The target was a MEDS domain-containing protein from an Acidobacteriota bacterium, possibly a single domain of it, with this sequence: MGEVRQFQICYEGELTVGVSHVMRKLGAEPNFDQSWTVFLPAGRHSAPLVRYIRSHISHEARILVACTQFTTARDFLLVRHSLTPNADYSELHDAVHRLGVVVHLPFESTFVIQSDDRTDVQTLGRALSELCPDEELMLTGISHDWSFCNSGMSRMFVAGDAEYAQFRAF

The starting design was a 77-residue minibinder: MKFVKFLEKMLEDYEEVFKEAFKEIEKNDAVEIVVFIFGIWFIFKAKNKEELIKKVEKLFKRKIKMFKERIEKFKKE

This is the structural model for those sequences.
């Protein structure tokens, strides 16, 4: 129990055979559109998992991996919604930016916000769902162990990497 | 050994949560439900109760199937 970790995996792009293959190899279970949950034995971390997944798809694949935080205390909140072609999510994005001190928007469908634990996540989720009524929505608390690559990035963003980021300020 | 038992407990919890969600949708003729499992809030919305049940059922049955396959694979190895 204390050694097992849960990760959320978010991918934005075409659902190719390569994507399906790597998720199956990981034993990842599907969530909403192009996201998965996986339980892994001890010793796994978000950054190596991003690299592993990209090695099976593309070095430009838009991938986020985040370790779920099971406790009531949470350092970040991961929000993921489905995508409808040609939909405009700017109102949703604006609302998300108003909620937290620091907001990361790795993909159109995926946000990571840093906020205190006073926010009622269920109430927040229902409010955000009103801004994307045709979309499926999931929210989860995540730890500092989350990483992502987007297209055009020269290197991976690693939230817990003190060498590059010095996360004292957030 | 320990990991397989963990997966079996998670499968049991998924099956229980699915049954509870189904009962709540039927009881309330719901068109929206929030399901919390393993730290994840899933928000489902639909035009009517029947479509809401289909959405929840689709997600949970796929998750249950994957857990069963993974558990069986570990027991073979």
């Amino acid at each position: 129990m204390g050694e097992v970790r849960q990760f959320q995996i978010c991918y934005e792009g075409e659902l190719t055979v390569g994507v399906s293959h790597v998720m199956r190899k990981l034993g990842a279970e599907p969530n909403f559109d192009q996201s998965w949950t996986v339980f892994l034995p001890a010793g796994r971390h978000s950054a190596p998992l991003v690299r592993y997944i990209r090695s099976h798809i593309s070095h430009e694949a838009r991938i986020l991996v985040a370790c779920t935080q099971f406790t009531t205390a949470r350092d970040f909140l991961l929000v993921r919604h489905s995508l409808t072609p040609n939909a405009d999510y700017s109102e949703l994005h604006d609302a998300v930016h108003r909620l937290g001190v620091v907001v990361h928007l790795p993909f159109e469908s995926t946000f990571v916000i840093q906020s205190d634990d006073r926010t009622d996540v269920q109430t927040l989720g229902r409010a955000l769902s009103e801004l994307c009524p045709d979309e499926e929505l999931m929210l989860t608390g995540i730890s500092h162990d989350w990483s992502f690559c987007n297209s055009g990035m020269s290197r991976m963003f690693v939230a817990g990497d003190a060498e590059y980021a010095q996360f004292r300020a957030f | 050994m320990k990991f397989v038992k963990f997966l079996e407990k998670m499968l049991e919890d998924y099956e229980e949560v699915f049954k509870e969600a189904f009962k709540e949708i039927e009881k309330n003729d719901a068109v929206e439900i929030v399901v919390f499992i393993f730290g994840i809030w899933f928000i489902f919305k639909a035009k009517n109760k029947e479509e809401l049940i289909k959405k929840v059922e689709k997600l949970f049955k796929r998750k249950i199937k994957m857990f069963k396959e993974r558990i069986e694979k570990f027991k073979k190895e």

The site included a target strand around Leu137 and Leu139, a neighbouring helix bearing Val121 and Gly125, and a surface formed by Val4, Glu29, Asn31 and Phe39. The binder laid its second strand alongside the target strand and rested its two helices on that surface. All structures and effects on binding described here were computed, not measured. Each design was compared with its parent, the best design up to that point.

The first design changed leucine 7 to asparagine in the binder's first helix, where the leucine had no steady contact with the target. This was predicted to diminish binding. Asn7 made no steady contact either, but the binder's Phe3 and Phe67 both lost their packing against target Phe39. Asparagine is polar and a poor helix former, so it may have unsettled the helix that positioned Phe3.

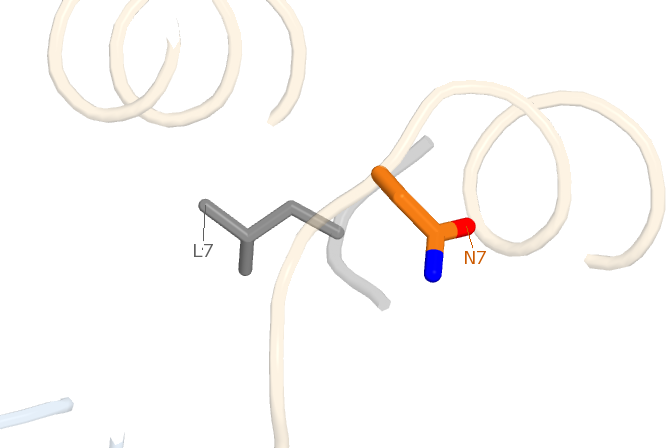
Leucine 7 to asparagine, with the old binder laid onto the new pose, the old side chain gray and the new one orange; target residues, blue in other close-ups, are too distant to appear. Here and below, any dashes link polar atoms that lie close in one sampled model; the text counts only contacts that most of the models share.

In the second helix, lysine 63 was changed to glutamate. The lysine had formed a salt bridge with target Glu29 and a hydrogen bond to target Asn31. The design was expected to be a much weaker binder, and no reliable bound arrangement emerged. Placing a negative charge beside Glu29 probably turned attraction into repulsion.

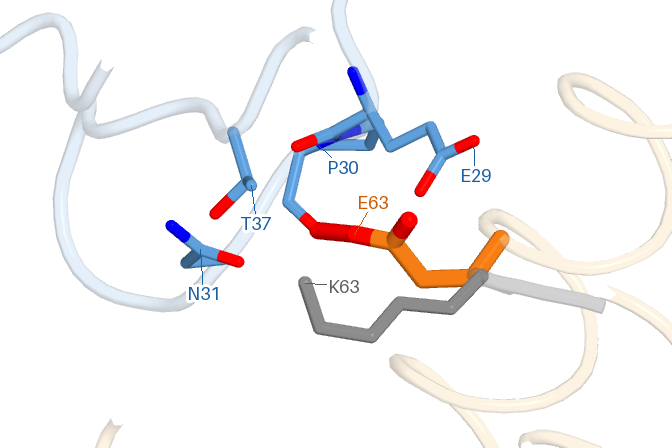
Lysine 63 to glutamate, with target Glu29, Pro30 and Asn31.

The next design combined phenylalanine 3 to glutamate with arginine 70 to glutamine. The phenylalanine had rested against target Val4, Phe39, Leu40 and Pro41, while the arginine touched target Gly27 and hydrogen-bonded to the backbone of Phe39. Predicted binding fell sharply. Glu3 held no steady contact, and Gln70 only grazed Gly27. A carboxylate suits a nonpolar patch poorly and glutamine has less reach than arginine, so either change could have contributed.

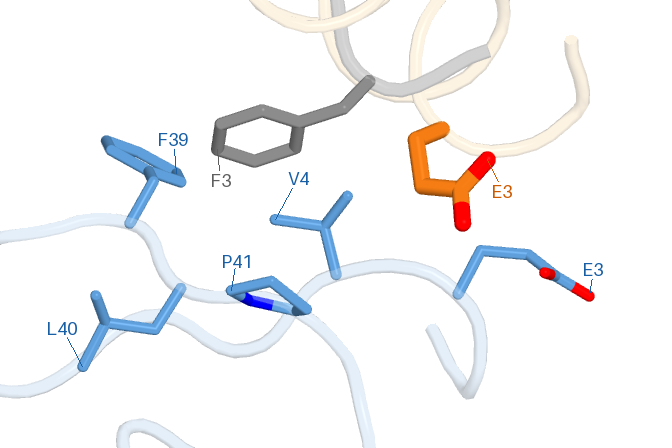
Phenylalanine 3 to glutamate, with target Val4, Phe39, Leu40 and Pro41.

Tryptophan 41 to leucine was then paired with methionine 66 to alanine. The tryptophan, in the second strand, had packed against target Val121, Gln122 and Leu139, and the methionine against target Glu29. Together the changes were predicted to boost binding, and this design became the parent. Leu41 kept the tryptophan's contacts, including its backbone hydrogen bonding to Leu139, and added target Gly125; Ala66 still touched Glu29. Farther along the strand, the binder's Lys45 now paired its backbone with that of target Glu135. Smaller side chains may have let the strand settle more fully, although neither change was tested alone.

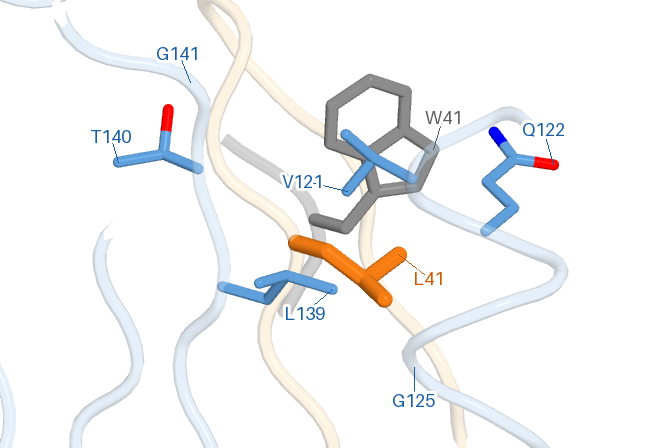
Tryptophan 41 to leucine, with target Val121, Gln122, Gly125 and Leu139.

On this parent, phenylalanine 3 to threonine replaced the ring lying against target Val4, Phe39, Leu40 and Pro41. A weaker binder was expected. Thr3 had no lasting contact with the target, probably because it was too short to reach the patch.

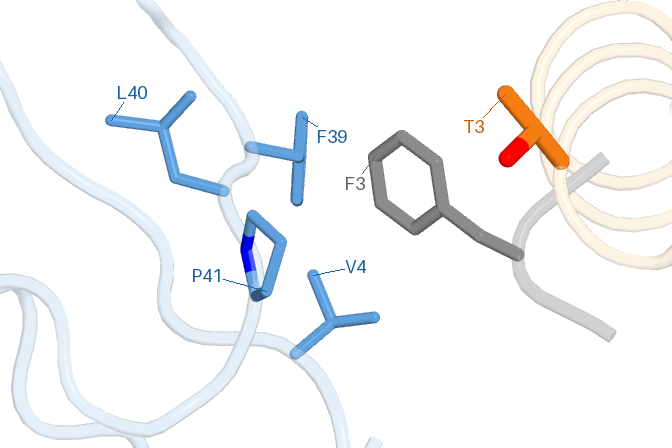
Phenylalanine 3 to threonine, with target Val4, Phe39, Leu40 and Pro41.

Another design joined lysine 2 to leucine with phenylalanine 38 to glutamine. The lysine had no steady target contact. The phenylalanine, in the loop before the second strand, touched target Phe39 and hydrogen-bonded through its backbone to target Gln6. This design was expected to be a stronger binder, and both changes were carried forward. Gln38 preserved those interactions and Leu2 stayed clear of the target, so the contacts did not explain the gain. They did suggest that position 38 needed no aromatic ring.

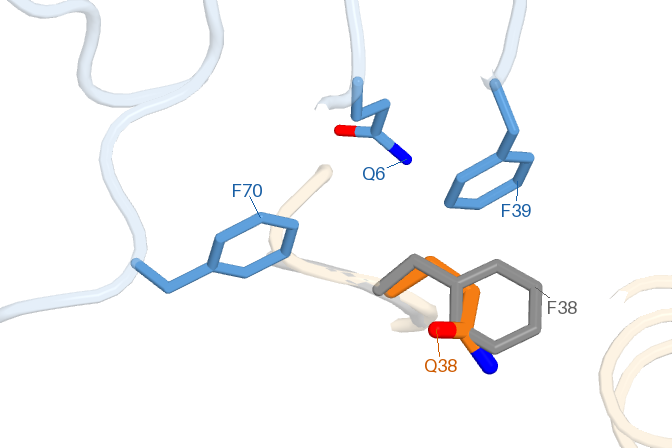
Phenylalanine 38 to glutamine, with target Gln6, Phe39 and Phe70.

Phenylalanine 3, still seated on the patch around target Phe39, was next changed to valine. The change was predicted to diminish binding greatly. Val3 made no steady contact, and the binder's Gln38 also lost its hold on Phe39. Nonpolar character alone was apparently insufficient without the reach and broad face of a ring.

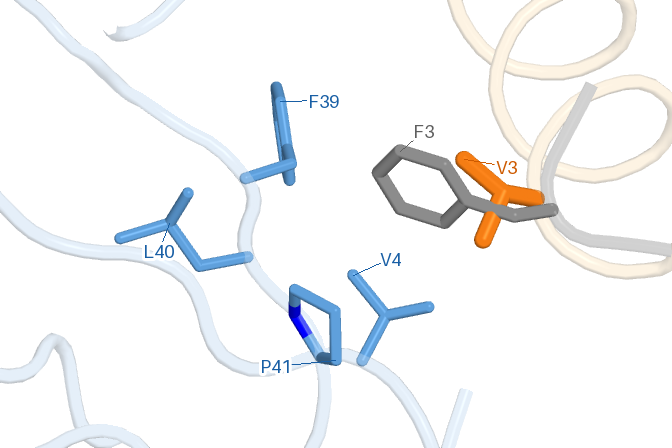
Phenylalanine 3 to valine, with target Val4, Phe39, Leu40 and Pro41.

Lysine 63 to leucine removed the amino group that engaged target Glu29 and Asn31, along with a chain that lay against target Pro30. The prediction was for a far weaker binder. Leu63 touched only Glu29, with neither salt bridge nor hydrogen bond. It probably crowded the carboxylate with hydrocarbon while offering no compensating charge.

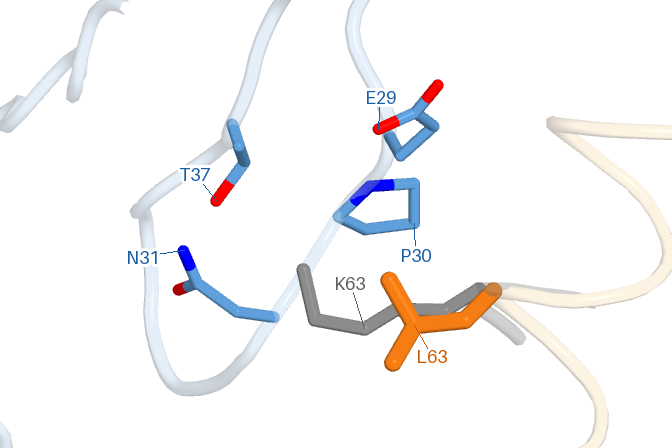
Lysine 63 to leucine, with target Glu29, Pro30 and Asn31.

Phenylalanine 3 to tyrosine added a hydroxyl to the ring that contacted target Val4, Phe39, Leu40 and Pro41. This was predicted to diminish binding. Tyr3 retained that packing and hydrogen-bonded to the backbone of Phe39, but the binder's Arg70 lost its own bond to the same backbone. The hydroxyl may have displaced the arginine, paying the cost of shedding water for no net gain.

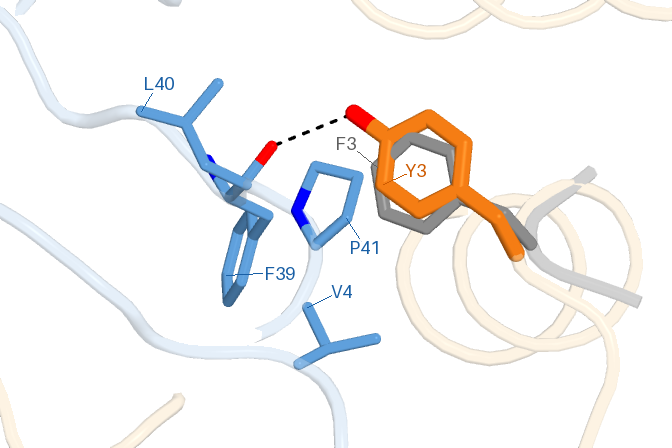
Phenylalanine 3 to tyrosine, with target Val4, Phe39, Leu40 and Pro41.

Methionine 1 to lysine was tried together with phenylalanine 6 to asparagine. The methionine had only brushed the target's own Met1, whereas the phenylalanine packed against target Val4 and Phe39. The pair was expected to give a weaker binder. Lys1 made no steady contact, and Asn6 kept Val4 but lost Phe39. A small polar residue plausibly covered this nonpolar surface less well, though the two effects could not be separated.

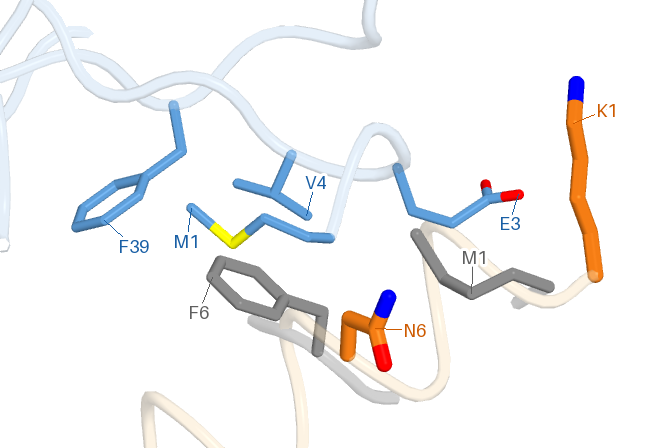
Phenylalanine 6 to asparagine and methionine 1 to lysine, with target Met1, Glu3, Val4 and Phe39.

Phenylalanine 6 to leucine, made alone, put an aliphatic side chain in place of the ring between target Val4 and Phe39. It too was predicted to diminish binding. Leu6 reached only Val4. The binder's Met10 and Tyr14 picked up contacts with Val4 and Phe39, respectively, but these apparently did not make up for the ring.

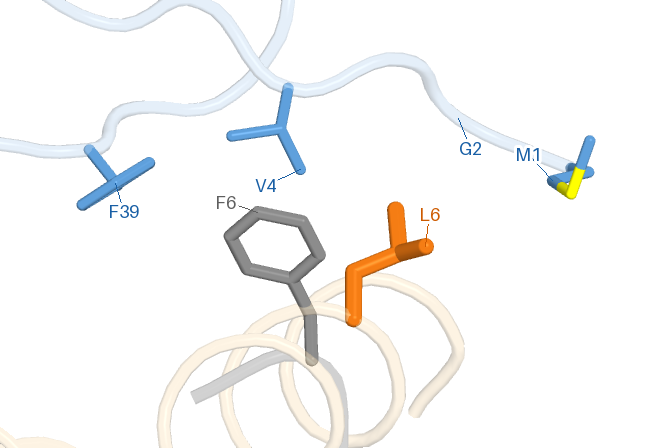
Phenylalanine 6 to leucine, with target Met1, Val4 and Phe39.

The following design changed phenylalanine 6 to isoleucine and methionine 10 to isoleucine. Both original residues had touched target Phe39, and the phenylalanine also touched target Val4. Predicted binding was essentially unchanged, and the parent was retained. Ile6 packed against Val4 and Ile10 against Phe39. The ring at position 6 was therefore dispensable in this combination, perhaps because the isoleucines jointly covered the surface. The contacts alone did not show why they fared better than leucine.

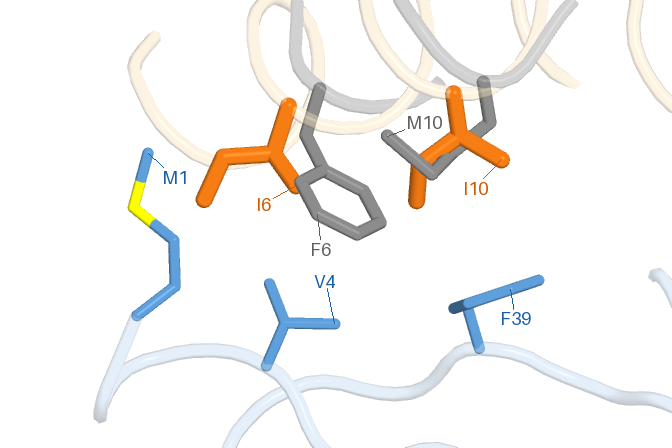
Phenylalanine 6 to isoleucine and methionine 10 to isoleucine, with target Met1, Val4 and Phe39.

Phenylalanine 6 to glutamate was combined with glutamine 38 to alanine. Both old side chains had lain against target Phe39, with the phenylalanine also on target Val4. The result was expected to be a weaker binder. Ala38 kept the Phe39 contact and the backbone hydrogen bond to target Gln6, while Glu6 touched only Val4. A charge on this nonpolar surface was a plausible cause, although the alanine may have played a part.

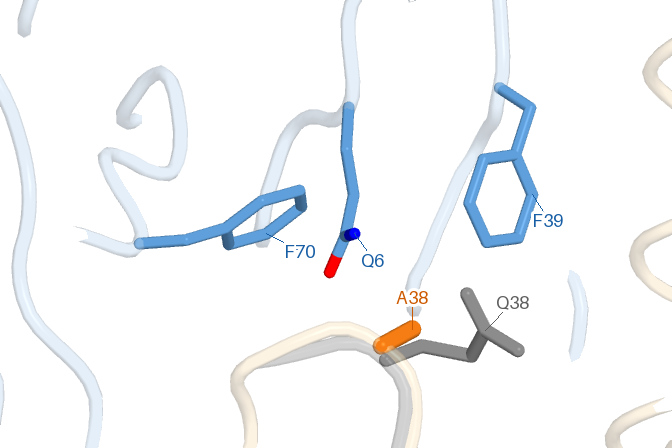
Glutamine 38 to alanine, with target Gln6, Phe39 and Phe70.

Methionine 10 to tyrosine and arginine 70 to leucine altered the binder on either side of target Phe39. The methionine had packed against that residue, and the arginine had bonded to its backbone and touched target Gly27. These changes were predicted to diminish binding. Tyr10 still contacted Phe39, but the binder's Phe6 and Gln38 no longer did, and Leu70 merely skimmed Gly27 and Phe39. Crowding by the tyrosine, loss of the arginine's hydrogen bond, or both could have been responsible.

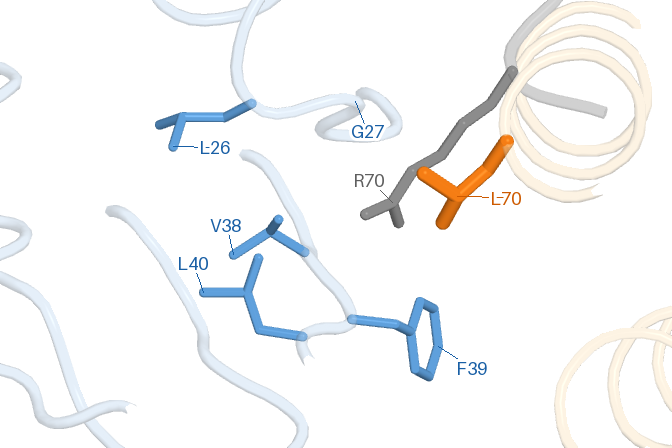
Arginine 70 to leucine, with target Gly27, Val38, Phe39 and Leu40.

Lysine 63 to alanine shortened the side chain that had engaged target Glu29, Pro30 and Asn31. Modelled binding declined, though less steeply than with leucine or glutamate. Ala63 touched only Glu29. Taken together, the variants suggested that losing the lysine's polar interactions was costly in itself, and that nonpolar bulk or a negative charge added a further penalty.

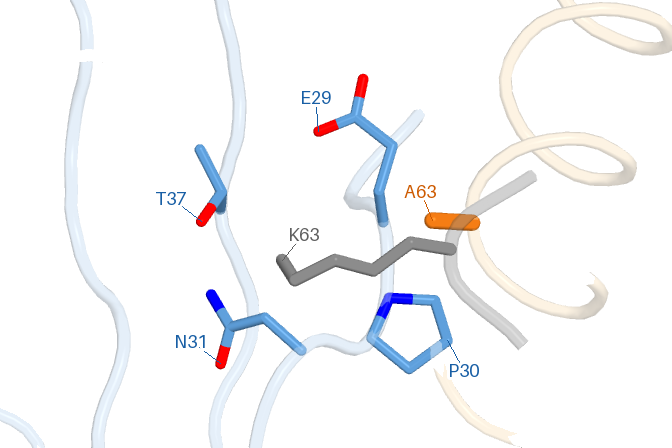
Lysine 63 to alanine, with target Glu29, Pro30 and Asn31.

In the second strand, leucine 41 to isoleucine accompanied lysine 45 to arginine. The leucine had packed against target Val121, Gln122 and Gly125. The lysine lay along target Ser129, Pro133 and Asp134 and hydrogen-bonded to the Ser129 backbone. The design was expected to be a weaker binder. Both positions kept their backbone pairing, but Ile41 exchanged Gly125 for target Leu139, and Arg45 gave up packing on Ser129 and Pro133 while gaining a bond to the backbone of target Cys132. These mixed shifts offered no clear explanation.

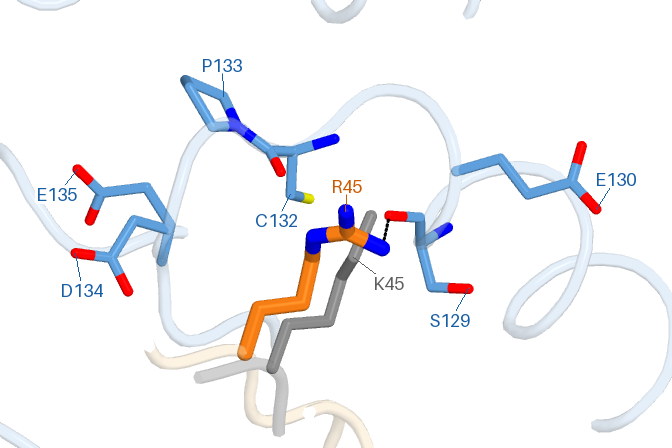
Lysine 45 to arginine, with target Ser129, Cys132, Pro133, Asp134 and Glu135.

Phenylalanine 42 to arginine and isoleucine 43 to proline changed the middle of the same strand. The phenylalanine had rested on target Asn31, Phe32 and Met138. The isoleucine touched target Gly125, Ser129 and Leu137 and paired its backbone with that of Leu137. The changes were predicted to diminish binding severely, and the complex could not be modelled with confidence. Proline lacks the amide hydrogen used in strand pairing, and arginine brought charge to a largely nonpolar patch; either might have disrupted the interface.

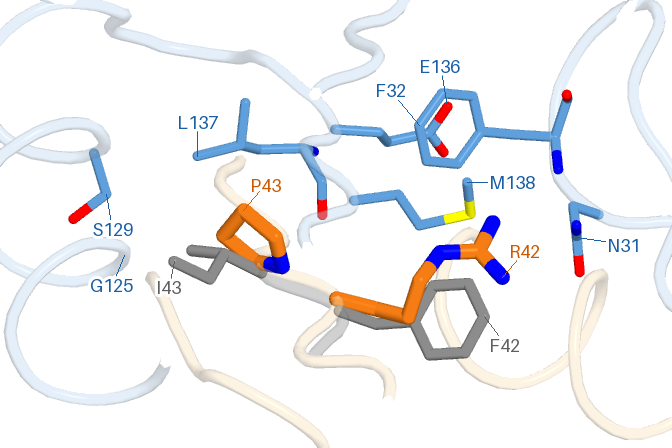
Isoleucine 43 to proline and phenylalanine 42 to arginine, laid onto the parent's pose, with target Asn31, Phe32, Gly125, Ser129, Leu137 and Met138.

Leucine 59 to phenylalanine enlarged a side chain in the second helix that touched target Asn31. The change was predicted to boost binding and was kept. Phe59 packed against the same residue and gained no new partner. Its flat ring may have covered Asn31 more fully or firmed up the binder's own packing, but the contacts did not settle the question.

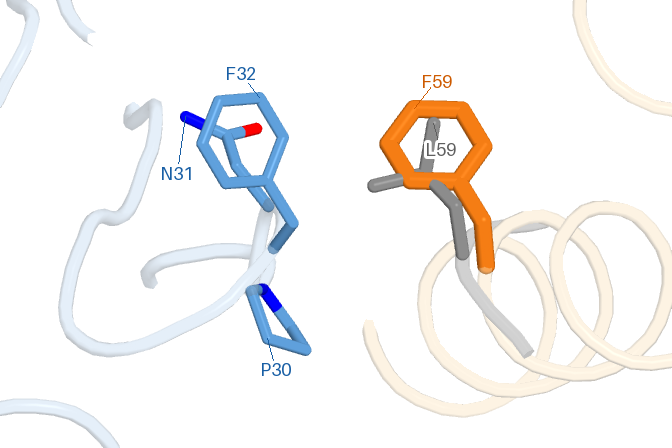
Leucine 59 to phenylalanine, with target Pro30, Asn31 and Phe32.

That design was the best overall. It carried Leu2, Gln38, Leu41, Phe59 and Ala66, had a confidently modelled interface, and was expected to be a much stronger binder than the starting design. Its sequence was: MLFVKFLEKMLEDYEEVFKEAFKEIEKNDAVEIVVFIQGILFIFKAKNKEELIKKVEKFFKRKIKAFKERIEKFKKE

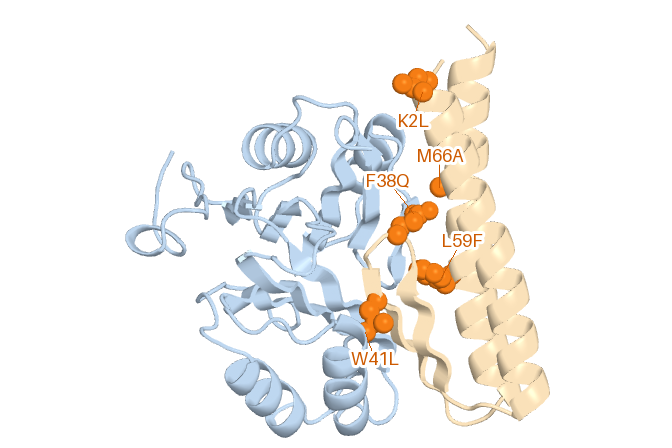
The whole final complex, with the target pale blue, the binder pale orange and the side chains that differ from the start as orange spheres.

For this target, the predictions favored a binder strand that paired through positions 41, 43 and 45 with the backbone of target Leu139, Leu137 and Glu135. The best version presented Leu41 and Ile43 to the target helix and Phe42 to target Phe32 and Met138. The patch around target Val4 and Phe39 called for phenylalanine at binder position 3 and nonpolar cover from positions 6 and 10, supplied by phenylalanine and methionine or by a pair of isoleucines. On the second helix, the predictions favored Lys63 against target Glu29 and Asn31, and phenylalanine over leucine at position 59. Arg70 appeared worth keeping for its bond to the target's Phe39 backbone, although it was never changed alone.

The predictions argued against short side chains or tyrosine at binder position 3, uncharged or acidic replacements for Lys63, and asparagine in place of Leu7. On the less direct evidence of paired changes, they also disfavored polar residues at position 6 and charge or proline in the middle of the pairing strand.